# Changing an antibody Fv at its interface with a bacterial monooxygenase

The target was a bacterial monooxygenase: MSLHVVAELRAASGQEDRLRTTLEALIEPSLAEEGAISYQPFVDPNDPRHWVMVEEWTDNDALEAHFRTPHFQHAAKVLEDVLAEPLVVRRLTPA

The starting antibody Fv, numbered sequentially along each chain, was: VH: EVQLVESGGGLVQPGGSLRLSCAASGFTVSDYAIHWVRQAPGKGLEWVAYIHPVLSLTSYADSVKGRFTISADTSKNTAYLQMNSLRAEDTAVYYCARGAFGKSGAFAYWGQGTLVTVSS VL: DIQMTQSPSSLSASVGDRVTITCRASQSIDDYLAWYQQKPGKAPKLLIYSATKLQSGVPSRFSGSRSGTDFTLTISSLQPEDFATYYCQQSYDSPYTFGQGTKVEIK

Backbone model:
Amino acid sequence: MSLHVVAELRAASGQEDRLRTTLEALIEPSLAEEGAISYQPFVDPNDPRHWVMVEEWTDNDALEAHFRTPHFQHAAKVLEDVLAEPLVVRRLTPA
Amino acid sequence: EVQLVESGGGLVQPGGSLRLSCAASGFTVSDYAIHWVRQAPGKGLEWVAYIHPVLSLTSYADSVKGRFTISADTSKNTAYLQMNSLRAEDTAVYYCARGAFGKSGAFAYWGQGTLVTVSS
Amino acid sequence: DIQMTQSPSSLSASVGDRVTITCRASQSIDDYLAWYQQKPGKAPKLLIYSATKLQSGVPSRFSGSRSGTDFTLTISSLQPEDFATYYCQQSYDSPYTFGQGTKVEIK
């Protein structure tokens, strides 16, 4: 059974472009991972600082492996500089 | 107000075990990387380990791998450092530390430290 | 591992002196470099983050600079409260290593 993930991110004021660039740079490397099914950024049309990653992974082990990849770890360090608040990760199953 | 308070230090014999606590207030411990840094008497700072609970990430300095285990308990808002097979060179003040957003991972918050003495 | 080579290991200076402390990374660490001050019996205190940015509440006589993998902490006019040990730390990749420290003593 696949794992669905919603990750919510809010840029600090003035960091919107850096957040966007960081998230867009994750797409290709993340989709190349074993166990990646989908990986898409969305931006809130009413708040350009608010981004949502909608993801699907084969299982939780695939998601945890994603967190350990060099591309995610690099992004996570950049996110510490550009986020206004902690990254939120929600693990979901289809209703 | 962000605060970190270490506890659990003391005197222990070589080969013994000790568990340090880093009690957090003013923030949720699972949302951040929590680090342990130690300082042997009269010596410099040495990074020991970190945990990021939400991301399920841990990392350890080579000097402690296989002997120390870092963990967190979200219900108690506390991180722990389990130290096993202790050696004399593990004698140090142990600090826990946390970064702040926008600061490139720099440790803006430190606890007061807890002393661990490993001696026969 | 990224090695942080800090120099000098100690220095003696007078109140009012300009003091510089350097730290060199063994590889590129971007601006992921912090400077800390530590007084005896106390936890380290963050002075400079992101190589050049002054932490809130830190006096403006402290400044940081970067040239490639070489980083410098400068105290423009040393004050009595600045006699302490100073450390650099890289936050680029684990293990998040510190420099060896620089003890600044009164002359």

All structures and binding outcomes were computed, not measured, and reflect how a structure prediction model rated each variant's interface.

## The heavy-chain loops around target Pro86 and Val89

With heavy-chain Phe101Glu in place, the binder was predicted to fall far behind the starting design, which served as the current lead. This CDR-H3 phenylalanine had rested against target Glu80, Glu85 and Pro86, whereas the glutamate variant could not be placed reliably on the target. The change probably both removed useful nonpolar surface and brought a negative charge up to acidic neighbours.

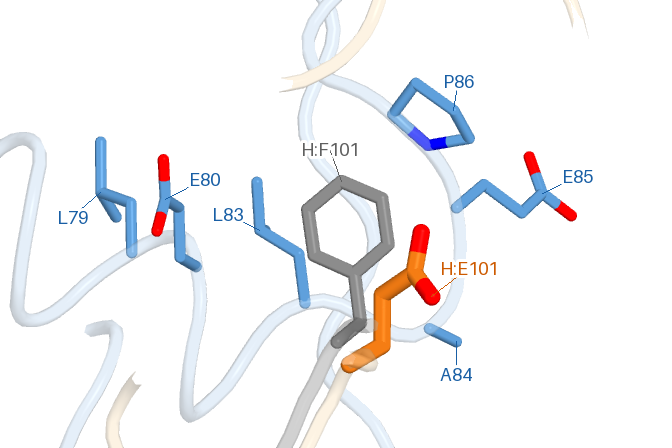
Heavy-chain Phe101Glu is shown with the old side chain gray, the new one orange, and target residues including Glu80, Glu85 and Pro86 blue. Each close-up shows one of several predicted models, with close polar atoms joined by dashes; some don't hold up in repeat predictions, and the text doesn't count them.

When the binder took on heavy-chain Asp31Trp, the result was a large loss of predicted binding. Asp31, in CDR-H1, had lain against target Pro86. With tryptophan there, no dependable bound arrangement emerged, perhaps because the bulky indole did not fit where the short aspartate had. Aspartate stayed.

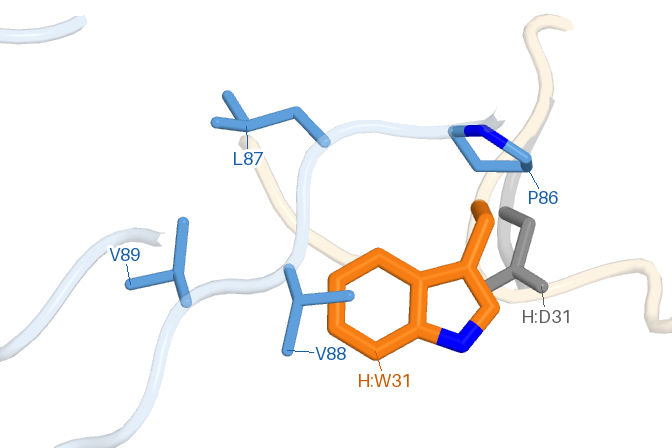
Heavy-chain Asp31Trp is shown beside target Pro86, Leu87, Val88 and Val89.

The computed effect of heavy-chain Val54Tyr, judged against the current lead, was a sharp reduction in binding. The CDR-H2 valine had made a nonpolar contact with Val89 on a target strand, and the variant's position on the target was uncertain. A long aromatic side chain may have crowded a site suited to a compact one. The change was discarded.

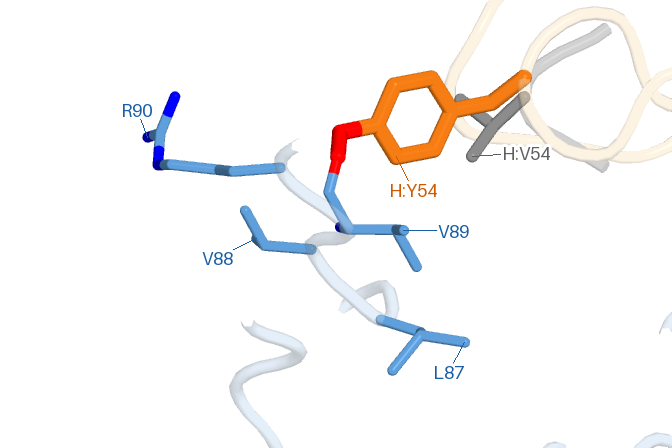
Heavy-chain Val54Tyr is shown with target Leu87, Val88, Val89 and Arg90.

Carrying heavy-chain Thr28Ile, the binder appeared to roughly match the current lead in predicted binding. Neither side chain made a lasting contact with the target from this CDR-H1 position, so the extra nonpolar surface presumably had nothing to cover. Threonine was retained.

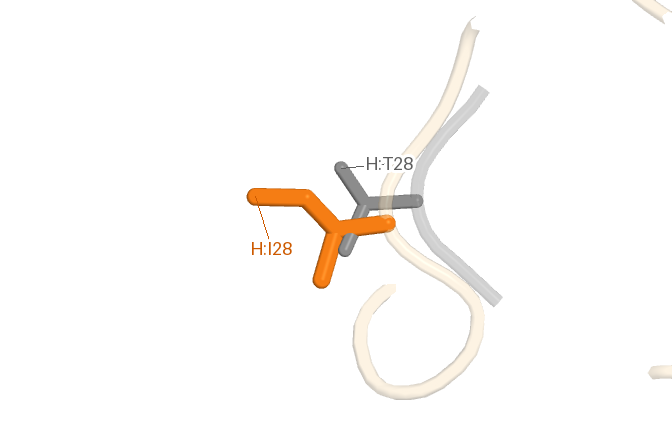
Heavy-chain Thr28Ile is shown with no target residue near enough to draw.

Taking on heavy-chain Asp31Tyr resulted in a loss of modelled binding. Tyrosine met target Pro86 as aspartate had, but elsewhere the salt bridge between light-chain Asp93 and target Lys77 disappeared. The larger side chain may have shifted how the Fv sat, disturbing a contact on the other chain. The starting design remained the current lead.

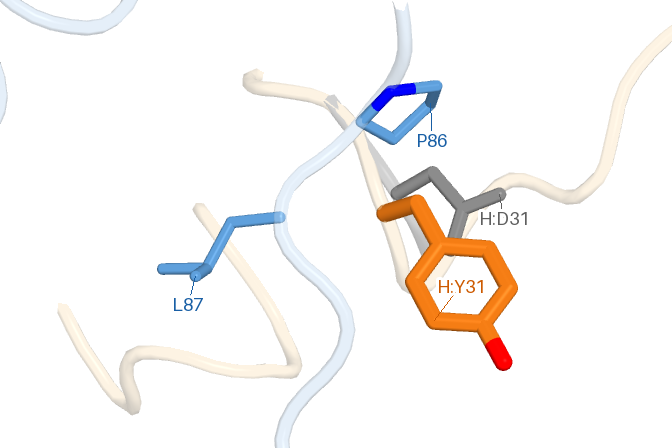
Heavy-chain Asp31Tyr is shown next to target Pro86 and Leu87.

The effect of heavy-chain Phe101Leu on predicted binding was an improvement, and this variant became the current lead. Leucine lay against target Glu80, Glu85 and Pro86 just as phenylalanine had, so the contacts alone did not explain the gain. A smaller, branched hydrocarbon may have fitted the proline ring and the glutamates' methylene groups better than a flat ring did.

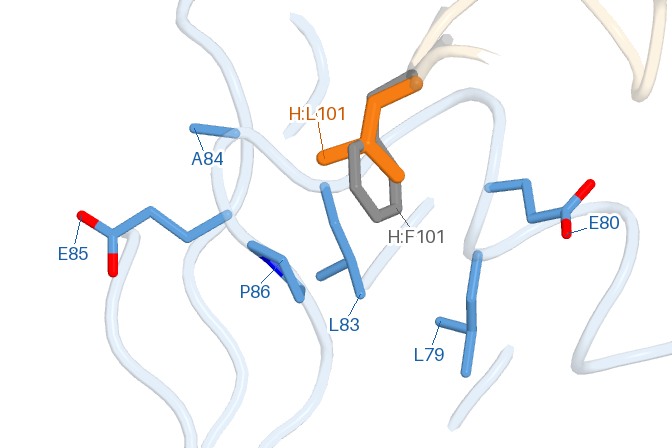
Heavy-chain Phe101Leu is shown among target residues including Glu80, Glu85 and Pro86.

With heavy-chain Gly99Ile added, the binder was expected to bind about as well as the current lead. Neither residue at this CDR-H3 position engaged the target steadily. A hydrogen bond from heavy-chain Ser104 to target Asp81 was lost at no evident cost, suggesting that it contributed little. Glycine was kept.

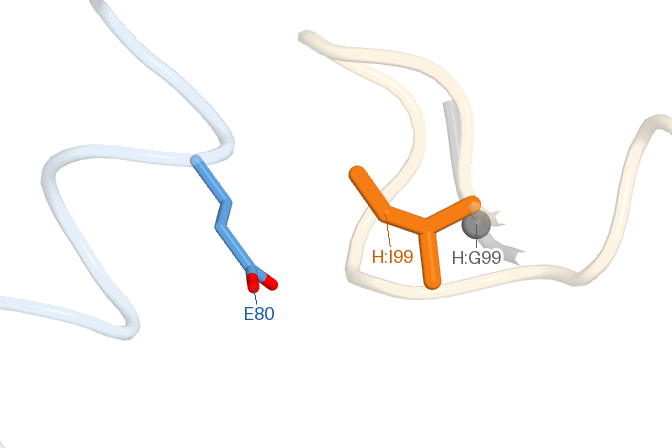
Heavy-chain Gly99Ile is shown with target Glu80.

When the binder acquired heavy-chain Pro53Arg, the result was stronger predicted binding, and the change joined heavy-chain Leu101 in the current lead. Neither proline nor arginine held a steady contact with the target, which left the gain without a direct explanation. Proline restricts the backbone, so replacing it might have let CDR-H2 settle differently.

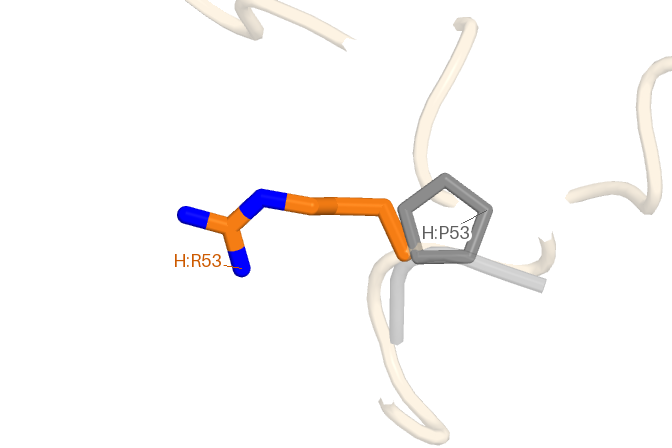
Heavy-chain Pro53Arg is shown with no target residue within drawing distance.

## The target helices and the adjoining loop

Judged against the current lead, light-chain Tyr32Gly reduced computed binding and was dropped. The CDR-L1 tyrosine had leaned on target Lys77, while glycine made no stable contact. Heavy-chain Leu101 also lost touch with target Glu80. The salt bridge from light-chain Asp93 to target Lys77, by then absent from the current lead, returned but evidently did not compensate.

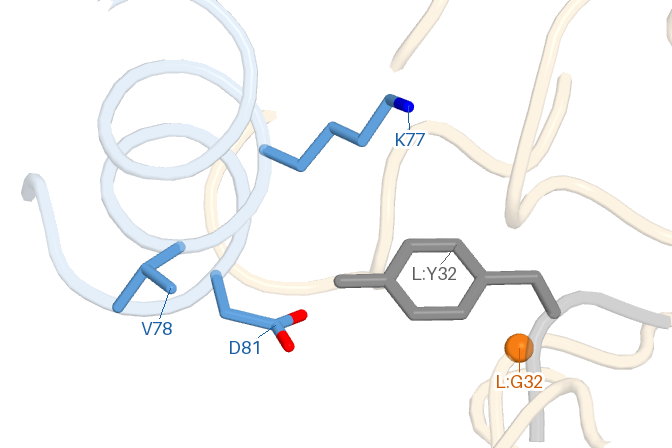
Light-chain Tyr32Gly is shown facing target Lys77, Val78 and Asp81.

With heavy-chain Leu101Glu in place, the binder was predicted to underperform the current lead by a wide margin. Leucine's contacts with target Glu80, Glu85 and Pro86 gave way to an uncertain docking. Glutamate had now fared badly in place of either hydrophobic residue, strengthening the inference that this acidic patch favored a nonpolar partner over another acid. Leucine stayed.

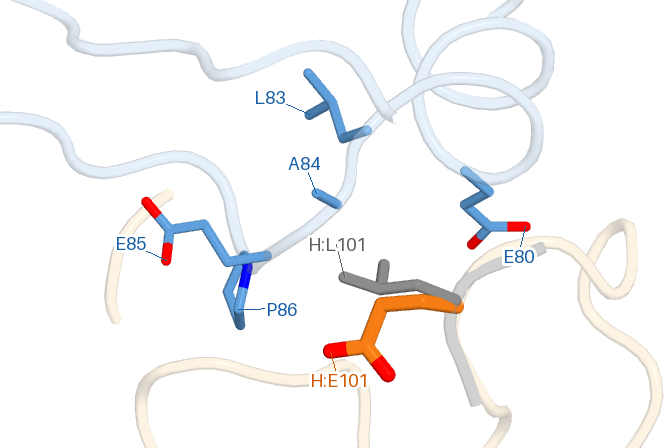
Heavy-chain Leu101Glu is shown with target Glu80, Leu83, Ala84, Glu85 and Pro86.

Giving the binder heavy-chain Ser56Glu brought a large loss of predicted binding. In the current lead, this CDR-H2 serine touched target Glu64 and hydrogen-bonded to it. Glutamate still touched Glu64 and gained a salt bridge to target Arg68, but it replaced the hydrogen bond with a close pairing of negative charges. That cost probably outweighed the new bridge, and serine was retained.

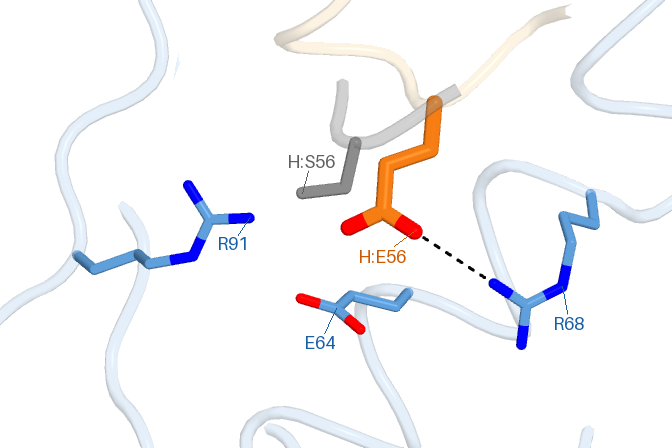
Heavy-chain Ser56Glu is shown near target Glu64, Arg68 and Arg91.

The modelled effect of heavy-chain Leu55Lys was a steep reduction in binding. This CDR-H2 leucine had nestled against target Phe67 and Phe72, and the lysine variant yielded no trustworthy complex. Covering those rings with lysine would likely have meant stripping water from a charged group without supplying a countercharge. The change was set aside.

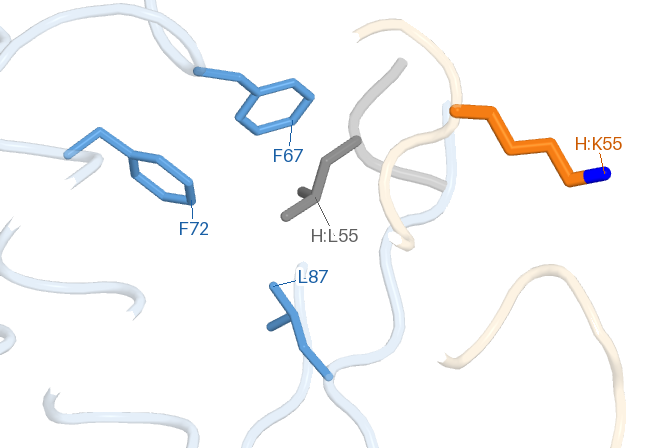
Heavy-chain Leu55Lys, laid onto the earlier design's pose, is shown with target Phe67, Phe72 and Leu87.

Bearing heavy-chain Asp31Gly, the binder was predicted to trail the current lead badly. Aspartate had sat against target Pro86, whereas glycine only grazed it. Together with the tryptophan and tyrosine rounds, this suggested a need for a side chain long enough to reach the proline without much added bulk. Aspartate again stayed.

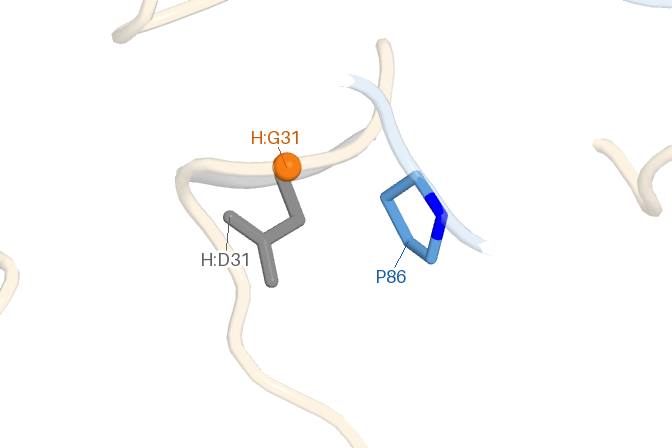
Heavy-chain Asp31Gly is shown beside target Pro86.

## The surface around target Lys77, Glu80 and Asp81

When the binder took on light-chain Tyr92Asp, the result was an improvement in predicted binding. The CDR-L3 tyrosine had hydrogen-bonded to target Lys77 through its backbone. Aspartate preserved that bond and added a salt bridge to the same lysine, the likely source of the gain. The change entered the current lead alongside heavy-chain Arg53 and Leu101.

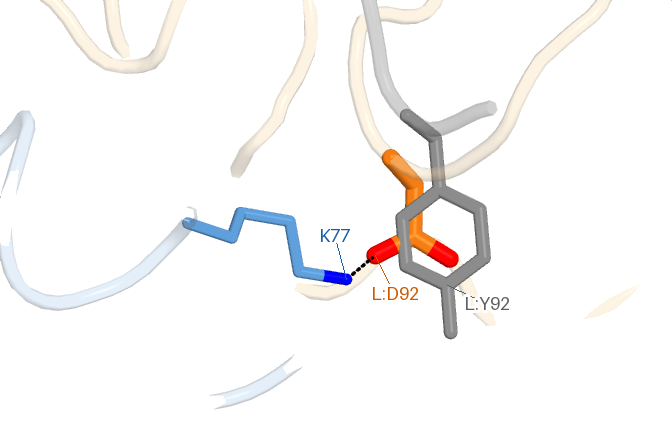
Light-chain Tyr92Asp is shown with target Lys77.

The effect of heavy-chain Gly102Asp, judged against the current lead, was a large reduction in computed binding. The main-chain hydrogen bond between this CDR-H3 position and target Glu80 survived, so the contacts did not account for the drop. Aspartate may have strained a backbone shape suited to glycine, or been repelled by target Glu80 and Asp81. Glycine was kept.

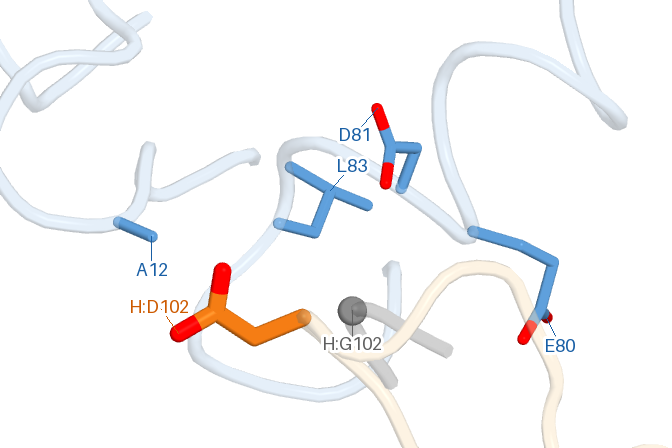
Heavy-chain Gly102Asp is shown with target Ala12, Glu80, Asp81 and Leu83.

With light-chain Tyr32Ile in place, the binder was expected to bind far more weakly than the current lead. Tyrosine's contact with target Lys77 vanished, isoleucine found no steady partner, and heavy-chain Leu57 parted from target Arg68. Hydrophobicity alone seemed insufficient, perhaps because the shorter, branched side chain could not lie along the lysine as a ring could. Tyrosine stayed.

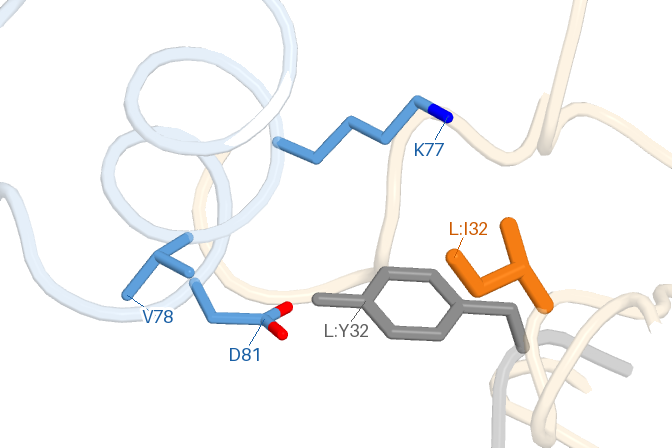
Light-chain Tyr32Ile is shown opposite target Lys77, Val78 and Asp81.

Adopting heavy-chain Ser104Lys produced essentially no change in predicted binding. The CDR-H3 serine had hydrogen-bonded to target Asp81 through its backbone and side chain. Lysine merely rested against that aspartate, forming no salt bridge despite the opposite charge, and heavy-chain Leu57 lost contact with target Arg68. The lost interactions were apparently minor or offset by the new packing. Serine was retained.

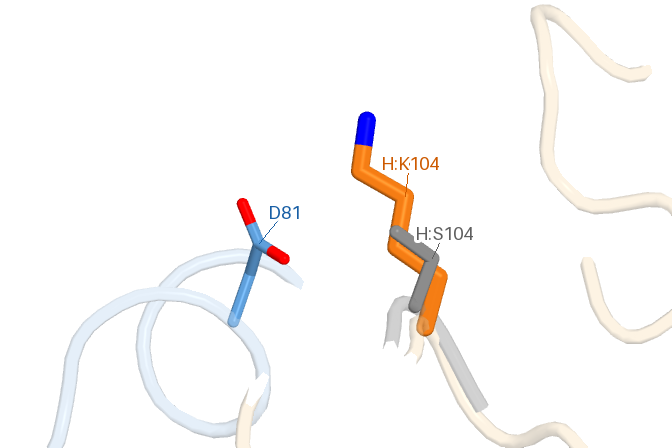
Heavy-chain Ser104Lys is shown next to target Asp81.

The predicted effect of light-chain Tyr32Gln was a severe reduction in binding, and the change was rejected. Glutamine exchanged tyrosine's packing on target Lys77 for hydrogen bonds to target Lys77 and Asp81, and the backbone of light-chain Ser91 also bonded to the lysine. However, light-chain Asp92 lost its backbone hydrogen bond and salt bridge to that lysine, while heavy-chain Leu57 left target Arg68. The new bonds seemed to have displaced a more valuable arrangement.

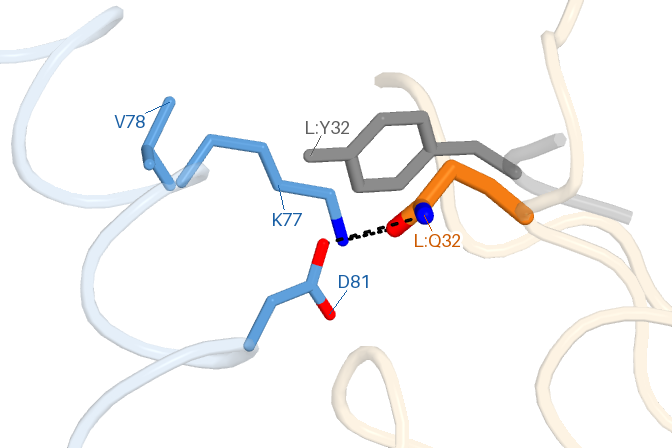
Light-chain Tyr32Gln is shown with target Lys77, Val78 and Asp81.

## The interface as a whole

The best design combined heavy-chain Pro53Arg + heavy-chain Phe101Leu + light-chain Tyr92Asp. It was predicted to bind far better than the starting Fv, and its interface was modelled with confidence.

Its sequence was: VH: EVQLVESGGGLVQPGGSLRLSCAASGFTVSDYAIHWVRQAPGKGLEWVAYIHRVLSLTSYADSVKGRFTISADTSKNTAYLQMNSLRAEDTAVYYCARGALGKSGAFAYWGQGTLVTVSS VL: DIQMTQSPSSLSASVGDRVTITCRASQSIDDYLAWYQQKPGKAPKLLIYSATKLQSGVPSRFSGSRSGTDFTLTISSLQPEDFATYYCQQSDDSPYTFGQGTKVEIK

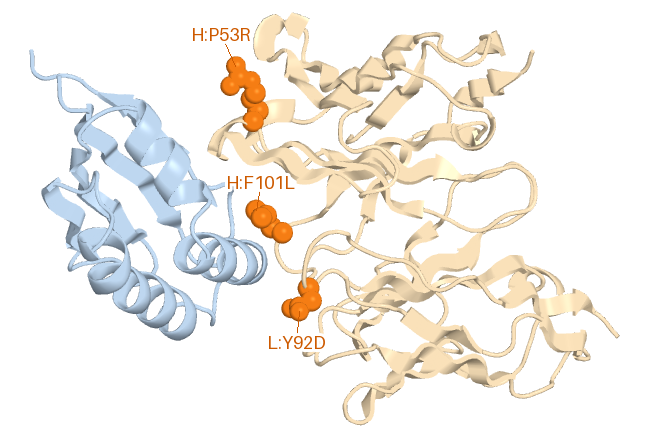
The final complex is shown with the target pale blue, the binder pale orange, and side chains that differ from the start as orange spheres.

The predictions favored compact nonpolar side chains at the main heavy-chain packing sites: Leu101 against target Glu80, Glu85 and Pro86, Leu55 against target Phe67 and Phe72, and Val54 against target Val89. Around them, they preferred modestly sized heavy-chain Asp31 at target Pro86, uncharged heavy-chain Ser56 bonded to target Glu64, and heavy-chain Gly102 at the backbone of target Glu80. Heavy-chain Arg53 helped without a steady contact, while heavy-chain positions 28, 99 and 104 each tolerated the one change tried.

On the light chain, the predictions favored holding target Lys77 with the aromatic ring of Tyr32 and the carboxylate of Asp92. Glycine, isoleucine and glutamine all fell short of that ring.

The changes to avoid, according to the predictions, were new acids beside the target's glutamates, a charge against its phenylalanines, bulky aromatics at heavy-chain positions 31 and 54, and removal of the side chains that reached target Pro86 and Lys77. An added salt bridge was favored where it supplemented the existing contacts, but not where it came with a like charge nearby or with lost packing.